Q: The target is the bacterial mRNA interferase YoeB: MPKIAELRPDLQEYIHVHGLWKKWVKAKSLFENNPFHASLNTELLEPKHRAIYSFRLDKKYRALFVYLGEEVEVFAITKHYRKS

The starting antibody Fv, numbered sequentially along each chain, is: VH: EVQLVQSGAEVKKPGASVKVSCKASGYTFTSFIYHWVRQAPGQGLEWIGGIFPESGESYYRRKFQGRVTMTADTSTSTVYMELSSLRSEDTAVYYCARLPIPKDYDVYLFDYWGQGTLVTVSS VL: DVQVTQSPSSLSASVGDRVTITCRSSQSINRLFGFNTLSWYLHKPGKAPQLLIYDISNRASGVPDRFSGSGSGTDFTLTISSLQPEDFATYYCLQNYNGIRTFGQGTKVEIK

This is the structural model for those sequences.
Amino acid sequence: MPKIAELRPDLQEYIHVHGLWKKWVKAKSLFENNPFHASLNTELLEPKHRAIYSFRLDKKYRALFVYLGEEVEVFAITKHYRKS
Amino acid sequence: EVQLVQSGAEVKKPGASVKVSCKASGYTFTSFIYHWVRQAPGQGLEWIGGIFPESGESYYRRKFQGRVTMTADTSTSTVYMELSSLRSEDTAVYYCARLPIPKDYDVYLFDYWGQGTLVTVSS
Amino acid sequence: DVQVTQSPSSLSASVGDRVTITCRSSQSINRLFGFNTLSWYLHKPGKAPQLLIYDISNRASGVPDRFSGSGSGTDFTLTISSLQPEDFATYYCLQNYNGIRTFGQGTKVEIK
């Protein structure tokens, strides 16, 4: 069961400032229960060798994450989804 | 008009706790984030932590972890900072500050501050 | 924790002088994977701190043009191009490194 590490404080500020708190709580719960839940649209981003993934918070926002062993670190939340 | 009005000065003994209040007015309280900063006599500014009134979540500088608790009361538009196990080095003026979003890029700015609350810890 | 070193600790200057204050951070400002920025505050005795410069070089609303900020990486500068009587105060830089805020120790500016 993947566990999302505590968000960095800047990301906590971002989700609150942009009115995303409820969506974050829901998405985190879904992800930790099943990272492949349909509403998350979890995907491995290009280029695949960097092992950077995303899941949706809503239609506009995505969380970008990496695996750190059994844990997941969200390192960015973006409105304009960019493939890197 | 935006205002942050803090509770009055406090005198405490070592080992006690203090709870400072910061009442917001002139805007929607829950749309903003609140932080606490202090200044000991003859010292610089020191950031303590922040609280999100909407969720009740808070985060603190590691130095204060375990001694500080920040809370919010949405019904009174008030944030609180409680500092426990007081020591003489906790003597300081304590400020609350607000984070607005005045422009797309300048998230995390302290643009409005309370007037400060002097907390004196002496035996 | 990030360390932020501000210099000088104090200075004396005359009205009209150009004043330069520097900050050095133990962590580089890097926008690639996180939120990192530096801002400058003014603090006068008996008053709340006042925001001067945000995101390295942007003046806050109502801040006179004589205040400017610059820098990159670990080194940052606040410049007052022509010091005015109302500018004597203590100046602080503030690094926001992924949401954790660290103030420099301050620079007290006194007018001769």

A: Every structure here, and every verdict on whether binding rises, falls or holds, is computed rather than measured.

Q: The first round is F33D+G34P in the binder's light chain (LC). LC Phe33 rests against YoeB's Phe75, and LC Gly34 grazes its Arg8. Does the pair leave binding unchanged?

A: No, predicted binding goes down, so the starting design remains the incumbent. The variant has no reliable pose, and neither replacement can be blamed alone.

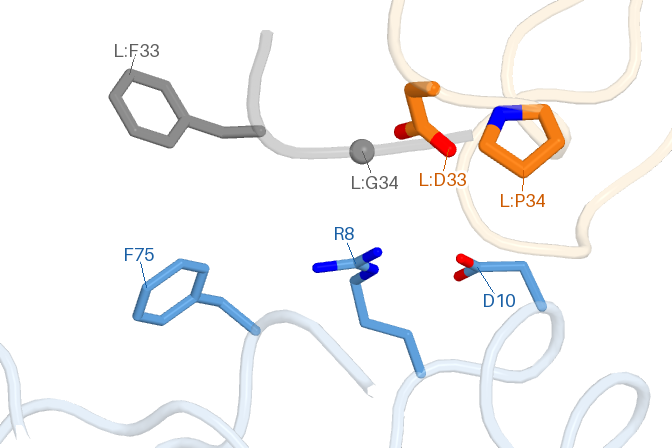
LC F33D+G34P is overlaid on the earlier pose, with old side chains gray, new ones orange, and YoeB's Arg8, Asp10 and Phe75 blue. The close-ups each come from a single predicted structure, whose polar contacts are dashed; a bond that most other predictions lack is treated as absent in the text.

Q: In CDR3 of the heavy chain (HC), Ile101 lies against YoeB's Val17, while HC Pro102 has no steady contact. How would you describe the impact of I101V+P102D?

A: Positive, by prediction, and this becomes the incumbent. HC Val101 keeps the Val17 contact, and HC Asp102 brushes YoeB's Val17 and His18. Removing proline may free the backbone, but the two effects aren't separated.

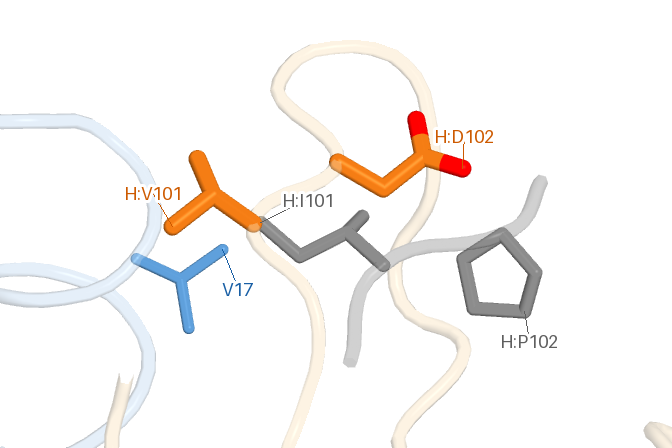
HC I101V+P102D is shown beside YoeB's Val17.

Q: HC Ser58 has no lasting contact with the target. Does S58A enhance affinity over the incumbent?

A: No, modelled affinity is comparable, and serine stays. Alanine makes no steady contact either, which probably explains the indifference.

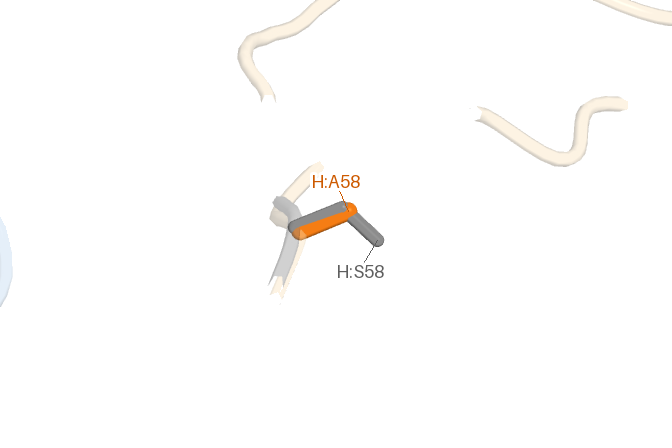
HC S58A appears with no target residue near enough to draw.

Q: HC Ser55 hydrogen-bonds to YoeB's His16 and nestles against both it and Trp21. Should S55L go into affinity maturation?

A: No; it is predicted to undermine binding. Leucine still touches both rings but loses the hydrogen bond, suggesting that a small hydroxyl suits this spot better than hydrophobic bulk.

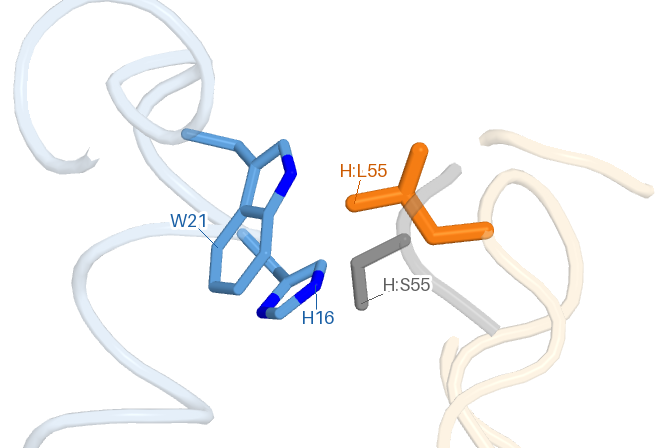
HC S55L is shown with YoeB's His16 and Trp21.

Q: LC Arg101 forms a salt bridge with YoeB's Glu13. Is binding the same after R101Q?

A: No, computed binding falls sharply, and no trustworthy pose emerges. Neutral glutamine cannot replace the charge pairing, which is probably an anchor.

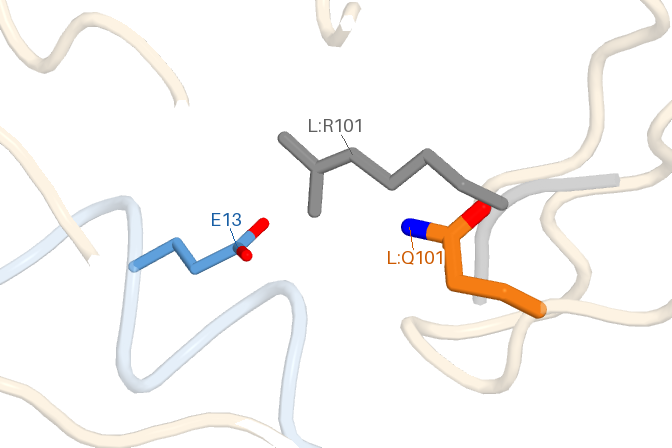
LC R101Q is shown with YoeB's Glu13.

Q: HC Lys103 only skims YoeB's Val17, His18 and Tyr61. What impact does K103E have?

A: Negligible, in the predictions, so lysine stays. HC Glu103 makes a backbone hydrogen bond with His18. The charge reversal may matter little because lysine is so lightly engaged.

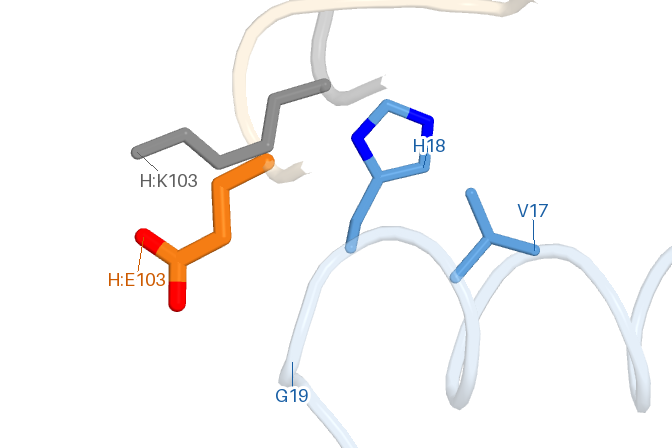
HC K103E appears near YoeB's Val17, His18 and Gly19.

Q: HC Asp106 grazes YoeB's Tyr14 and His18, and HC Tyr108 leans on its Glu13 and Val17. Does D106N+Y108N enhance affinity?

A: No, expected affinity is diminished. HC Asn106 has no steady contact, HC Asn108 hardly reaches Glu13, and HC His35 loses its hydrogen bond to that glutamate. Losing the aromatic ring is a plausible cause, though either replacement could contribute.

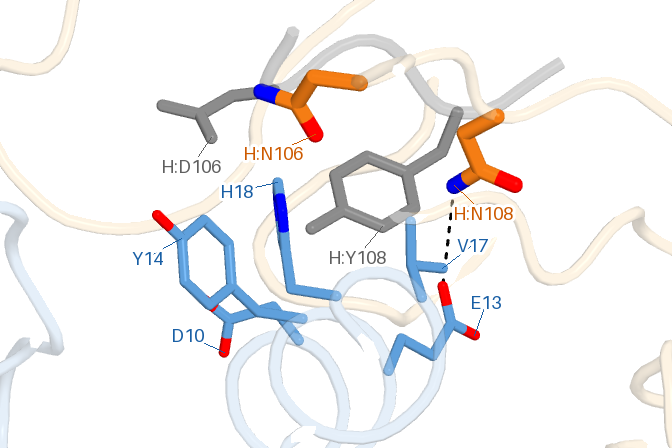
HC D106N+Y108N is shown with YoeB's Glu13, Tyr14, Val17 and His18.

Q: LC Gly34 just brushes YoeB's Arg8. Should G34T be carried forward?

A: Yes; it is predicted to boost binding and joins the incumbent. Threonine hydrogen-bonds to YoeB's Asp10, although LC Asn98 loses its backbone bond there. LC Phe33 also gains contact with the target's Ala76, and HC Asp102 a backbone bond to its His18. A short hydroxyl side chain seems a good partner for Asp10.

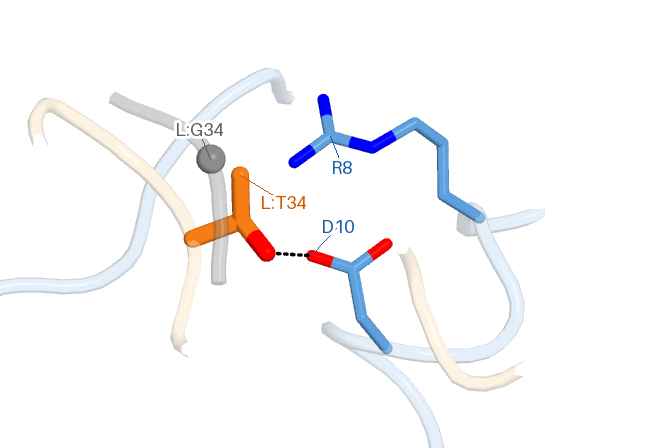
LC G34T appears with YoeB's Arg8 and Asp10, the old binder overlaid on the new pose.

Q: Backbone hydrogen bonds now link HC Asp102 to YoeB's Val17 and His18, and HC Lys103 to its His18 and Tyr61. How would you describe the effect of D102P+K103E?

A: Strongly negative, as modelled. HC Pro102 merely rests on Val17, HC Glu103 disengages, and HC Asp104 loses its salt bridge to YoeB's Lys60. Proline, rigid and lacking a backbone NH, is the likelier culprit, but K103E's neutral result comes from an earlier incumbent, so it isn't cleared.

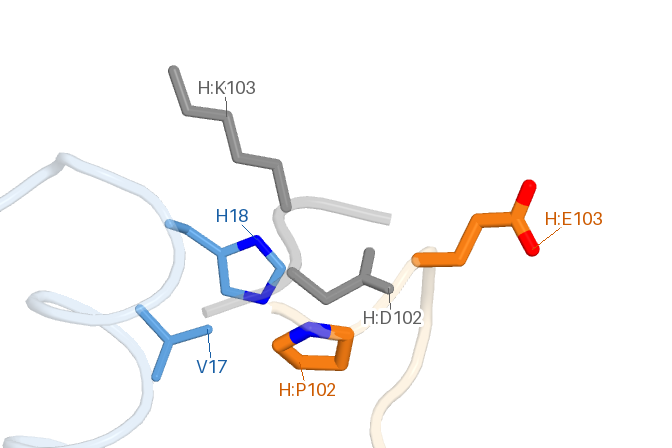
HC D102P+K103E appears with YoeB's Val17 and His18, the old binder overlaid on the new pose.

Q: HC Lys103 therefore keeps its backbone bonds to YoeB's His18 and Tyr61. Does K103R improve on the incumbent's affinity?

A: Yes, predicted affinity is enhanced, and the replacement is kept. Arginine preserves both bonds, lies against Tyr61 and forms a salt bridge with YoeB's Asp58. Its broad, flat charged group apparently gains enough to offset the target's positive Lys23 nearby.

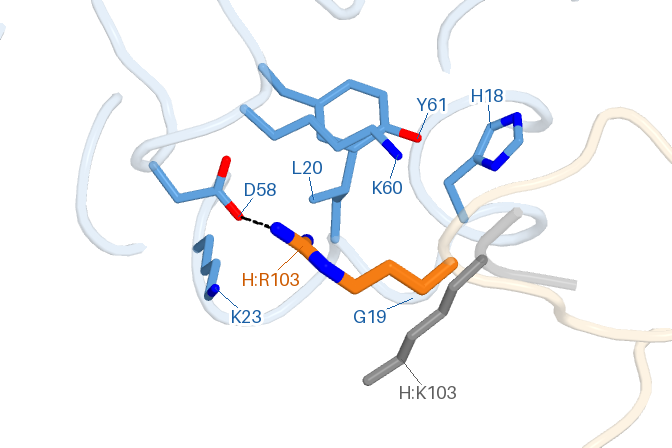
HC K103R is shown among YoeB's His18, Lys23, Asp58 and Tyr61.

Q: LC Thr34 touches and hydrogen-bonds to YoeB's Asp10. Should T34Y be adopted?

A: No; it weakens computed binding. Tyrosine settles against YoeB's Tyr14 instead, which apparently doesn't repay the lost bond to Asp10.

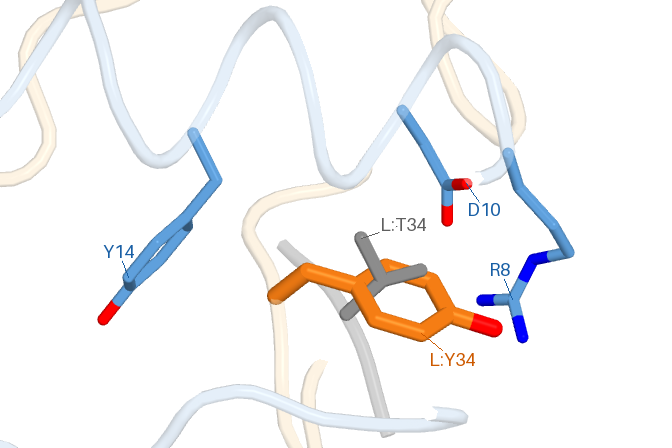
LC T34Y is shown with YoeB's Arg8, Asp10 and Tyr14.

Q: HC Val101 now only skims YoeB's His16 through Gly19, while HC Asp106 hydrogen-bonds to its His18 and pairs with its Lys79. Does V101W+D106Y leave binding unchanged?

A: No, predicted binding drops steeply. Neither new aromatic holds a contact, and HC Asp102 loses its bond to His18. The missing salt bridge, a loop displaced by bulk, or both could be responsible.

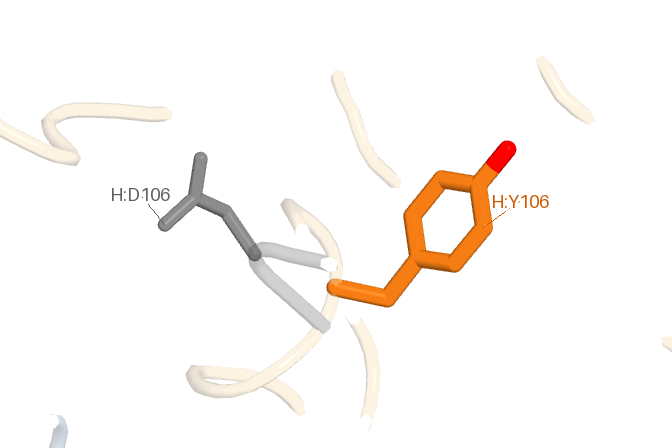
HC D106Y is shown with the old binder overlaid on the new pose and no target residue close enough to draw.

Q: LC Gly99 lightly touches YoeB's Asp10 and Glu13. What is the impact of G99E?

A: Very negative, by prediction. The new glutamate presses against YoeB's Pro9 and Glu13, while HC His35 loses its bond to Glu13 and HC Phe52 its contact with the target's Gln12. Added bulk and negative charge probably both disturb this acidic patch.

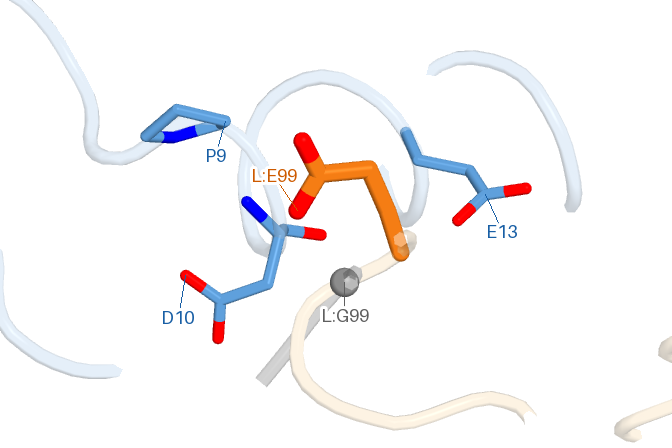
LC G99E appears beside YoeB's Pro9, Asp10 and Glu13.

Q: Returning to LC Thr34, with its hydrogen bond to YoeB's Asp10, does T34P raise affinity?

A: No, modelled affinity is lower. Like tyrosine, proline trades Asp10 for YoeB's Tyr14, and LC Phe33 also loses contact with the target's Phe75. This again suggests that threonine's hydrogen bond matters.

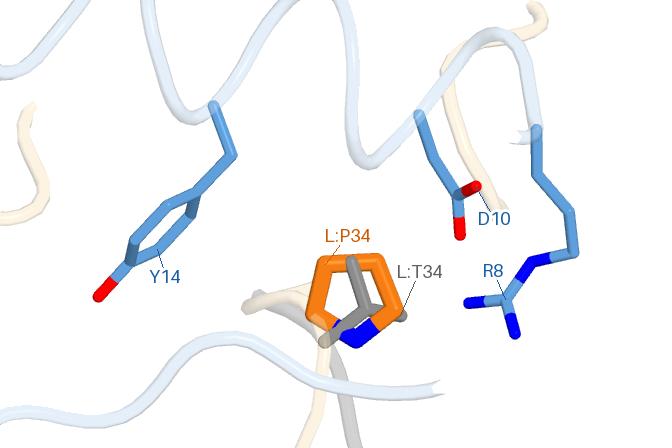
LC T34P is shown with YoeB's Arg8, Asp10 and Tyr14.

Q: HC Tyr108 lies across YoeB's Glu13 and Val17. Should Y108T be taken up?

A: No; it is expected to undermine binding severely. Threonine makes no steady contact, HC Ile33 and Tyr59 stop packing against Glu13, and HC Leu99 leaves Val17. The large ring probably fills space that shorter side chains cannot.

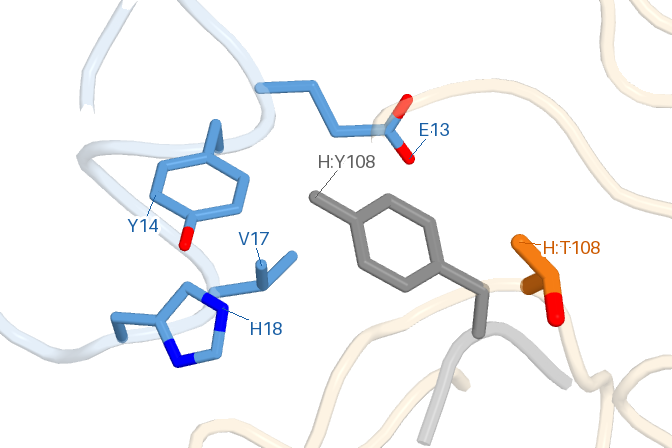
HC Y108T appears with YoeB's Glu13, Tyr14, Val17 and His18.

Q: Which design is best overall?

A: The one carrying HC I101V+P102D+K103R and LC G34T. It has a confidently modelled interface and is predicted to bind far better than the start: VH: EVQLVQSGAEVKKPGASVKVSCKASGYTFTSFIYHWVRQAPGQGLEWIGGIFPESGESYYRRKFQGRVTMTADTSTSTVYMELSSLRSEDTAVYYCARLPVDRDYDVYLFDYWGQGTLVTVSS VL: DVQVTQSPSSLSASVGDRVTITCRSSQSINRLFTFNTLSWYLHKPGKAPQLLIYDISNRASGVPDRFSGSGSGTDFTLTISSLQPEDFATYYCLQNYNGIRTFGQGTKVEIK

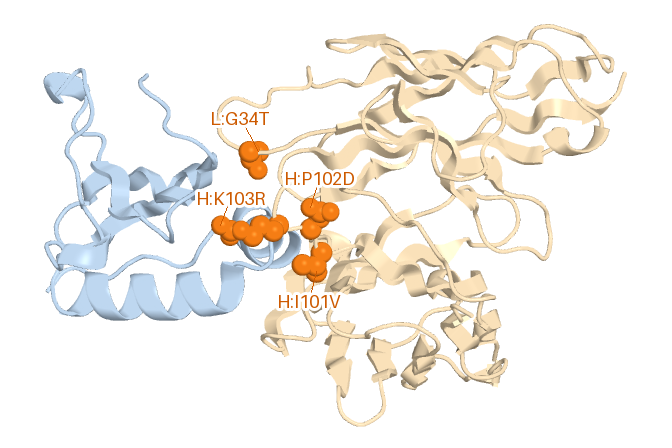
The final complex shows YoeB in pale blue and the binder in pale orange, with side chains that differ from the start as orange spheres.

Q: What does this target want from a binder?

A: The predictions favor surrounding YoeB's helical Glu13 with a positive charge from LC Arg101, a large ring from HC Tyr108, and hydrogen bonds from HC His35 and Tyr59. They favor small hydroxyl side chains at LC Thr34 and HC Ser55, facing the target's Asp10 and His16 respectively.

They also favor an HC CDR3 that makes backbone bonds to YoeB's Val17, His18 and Tyr61 and complements nearby charges: HC Arg103, Asp104 and Asp106 pair with the target's Asp58, Lys60 and Lys79.

They disfavor neutralizing LC Arg101, shrinking HC Tyr108, putting glutamate at LC 99, and trading either small hydroxyl side chain for packing alone. Proline at HC 102 and aromatics at HC 101 and 106 also look unfavorable, though that evidence comes only from paired replacements.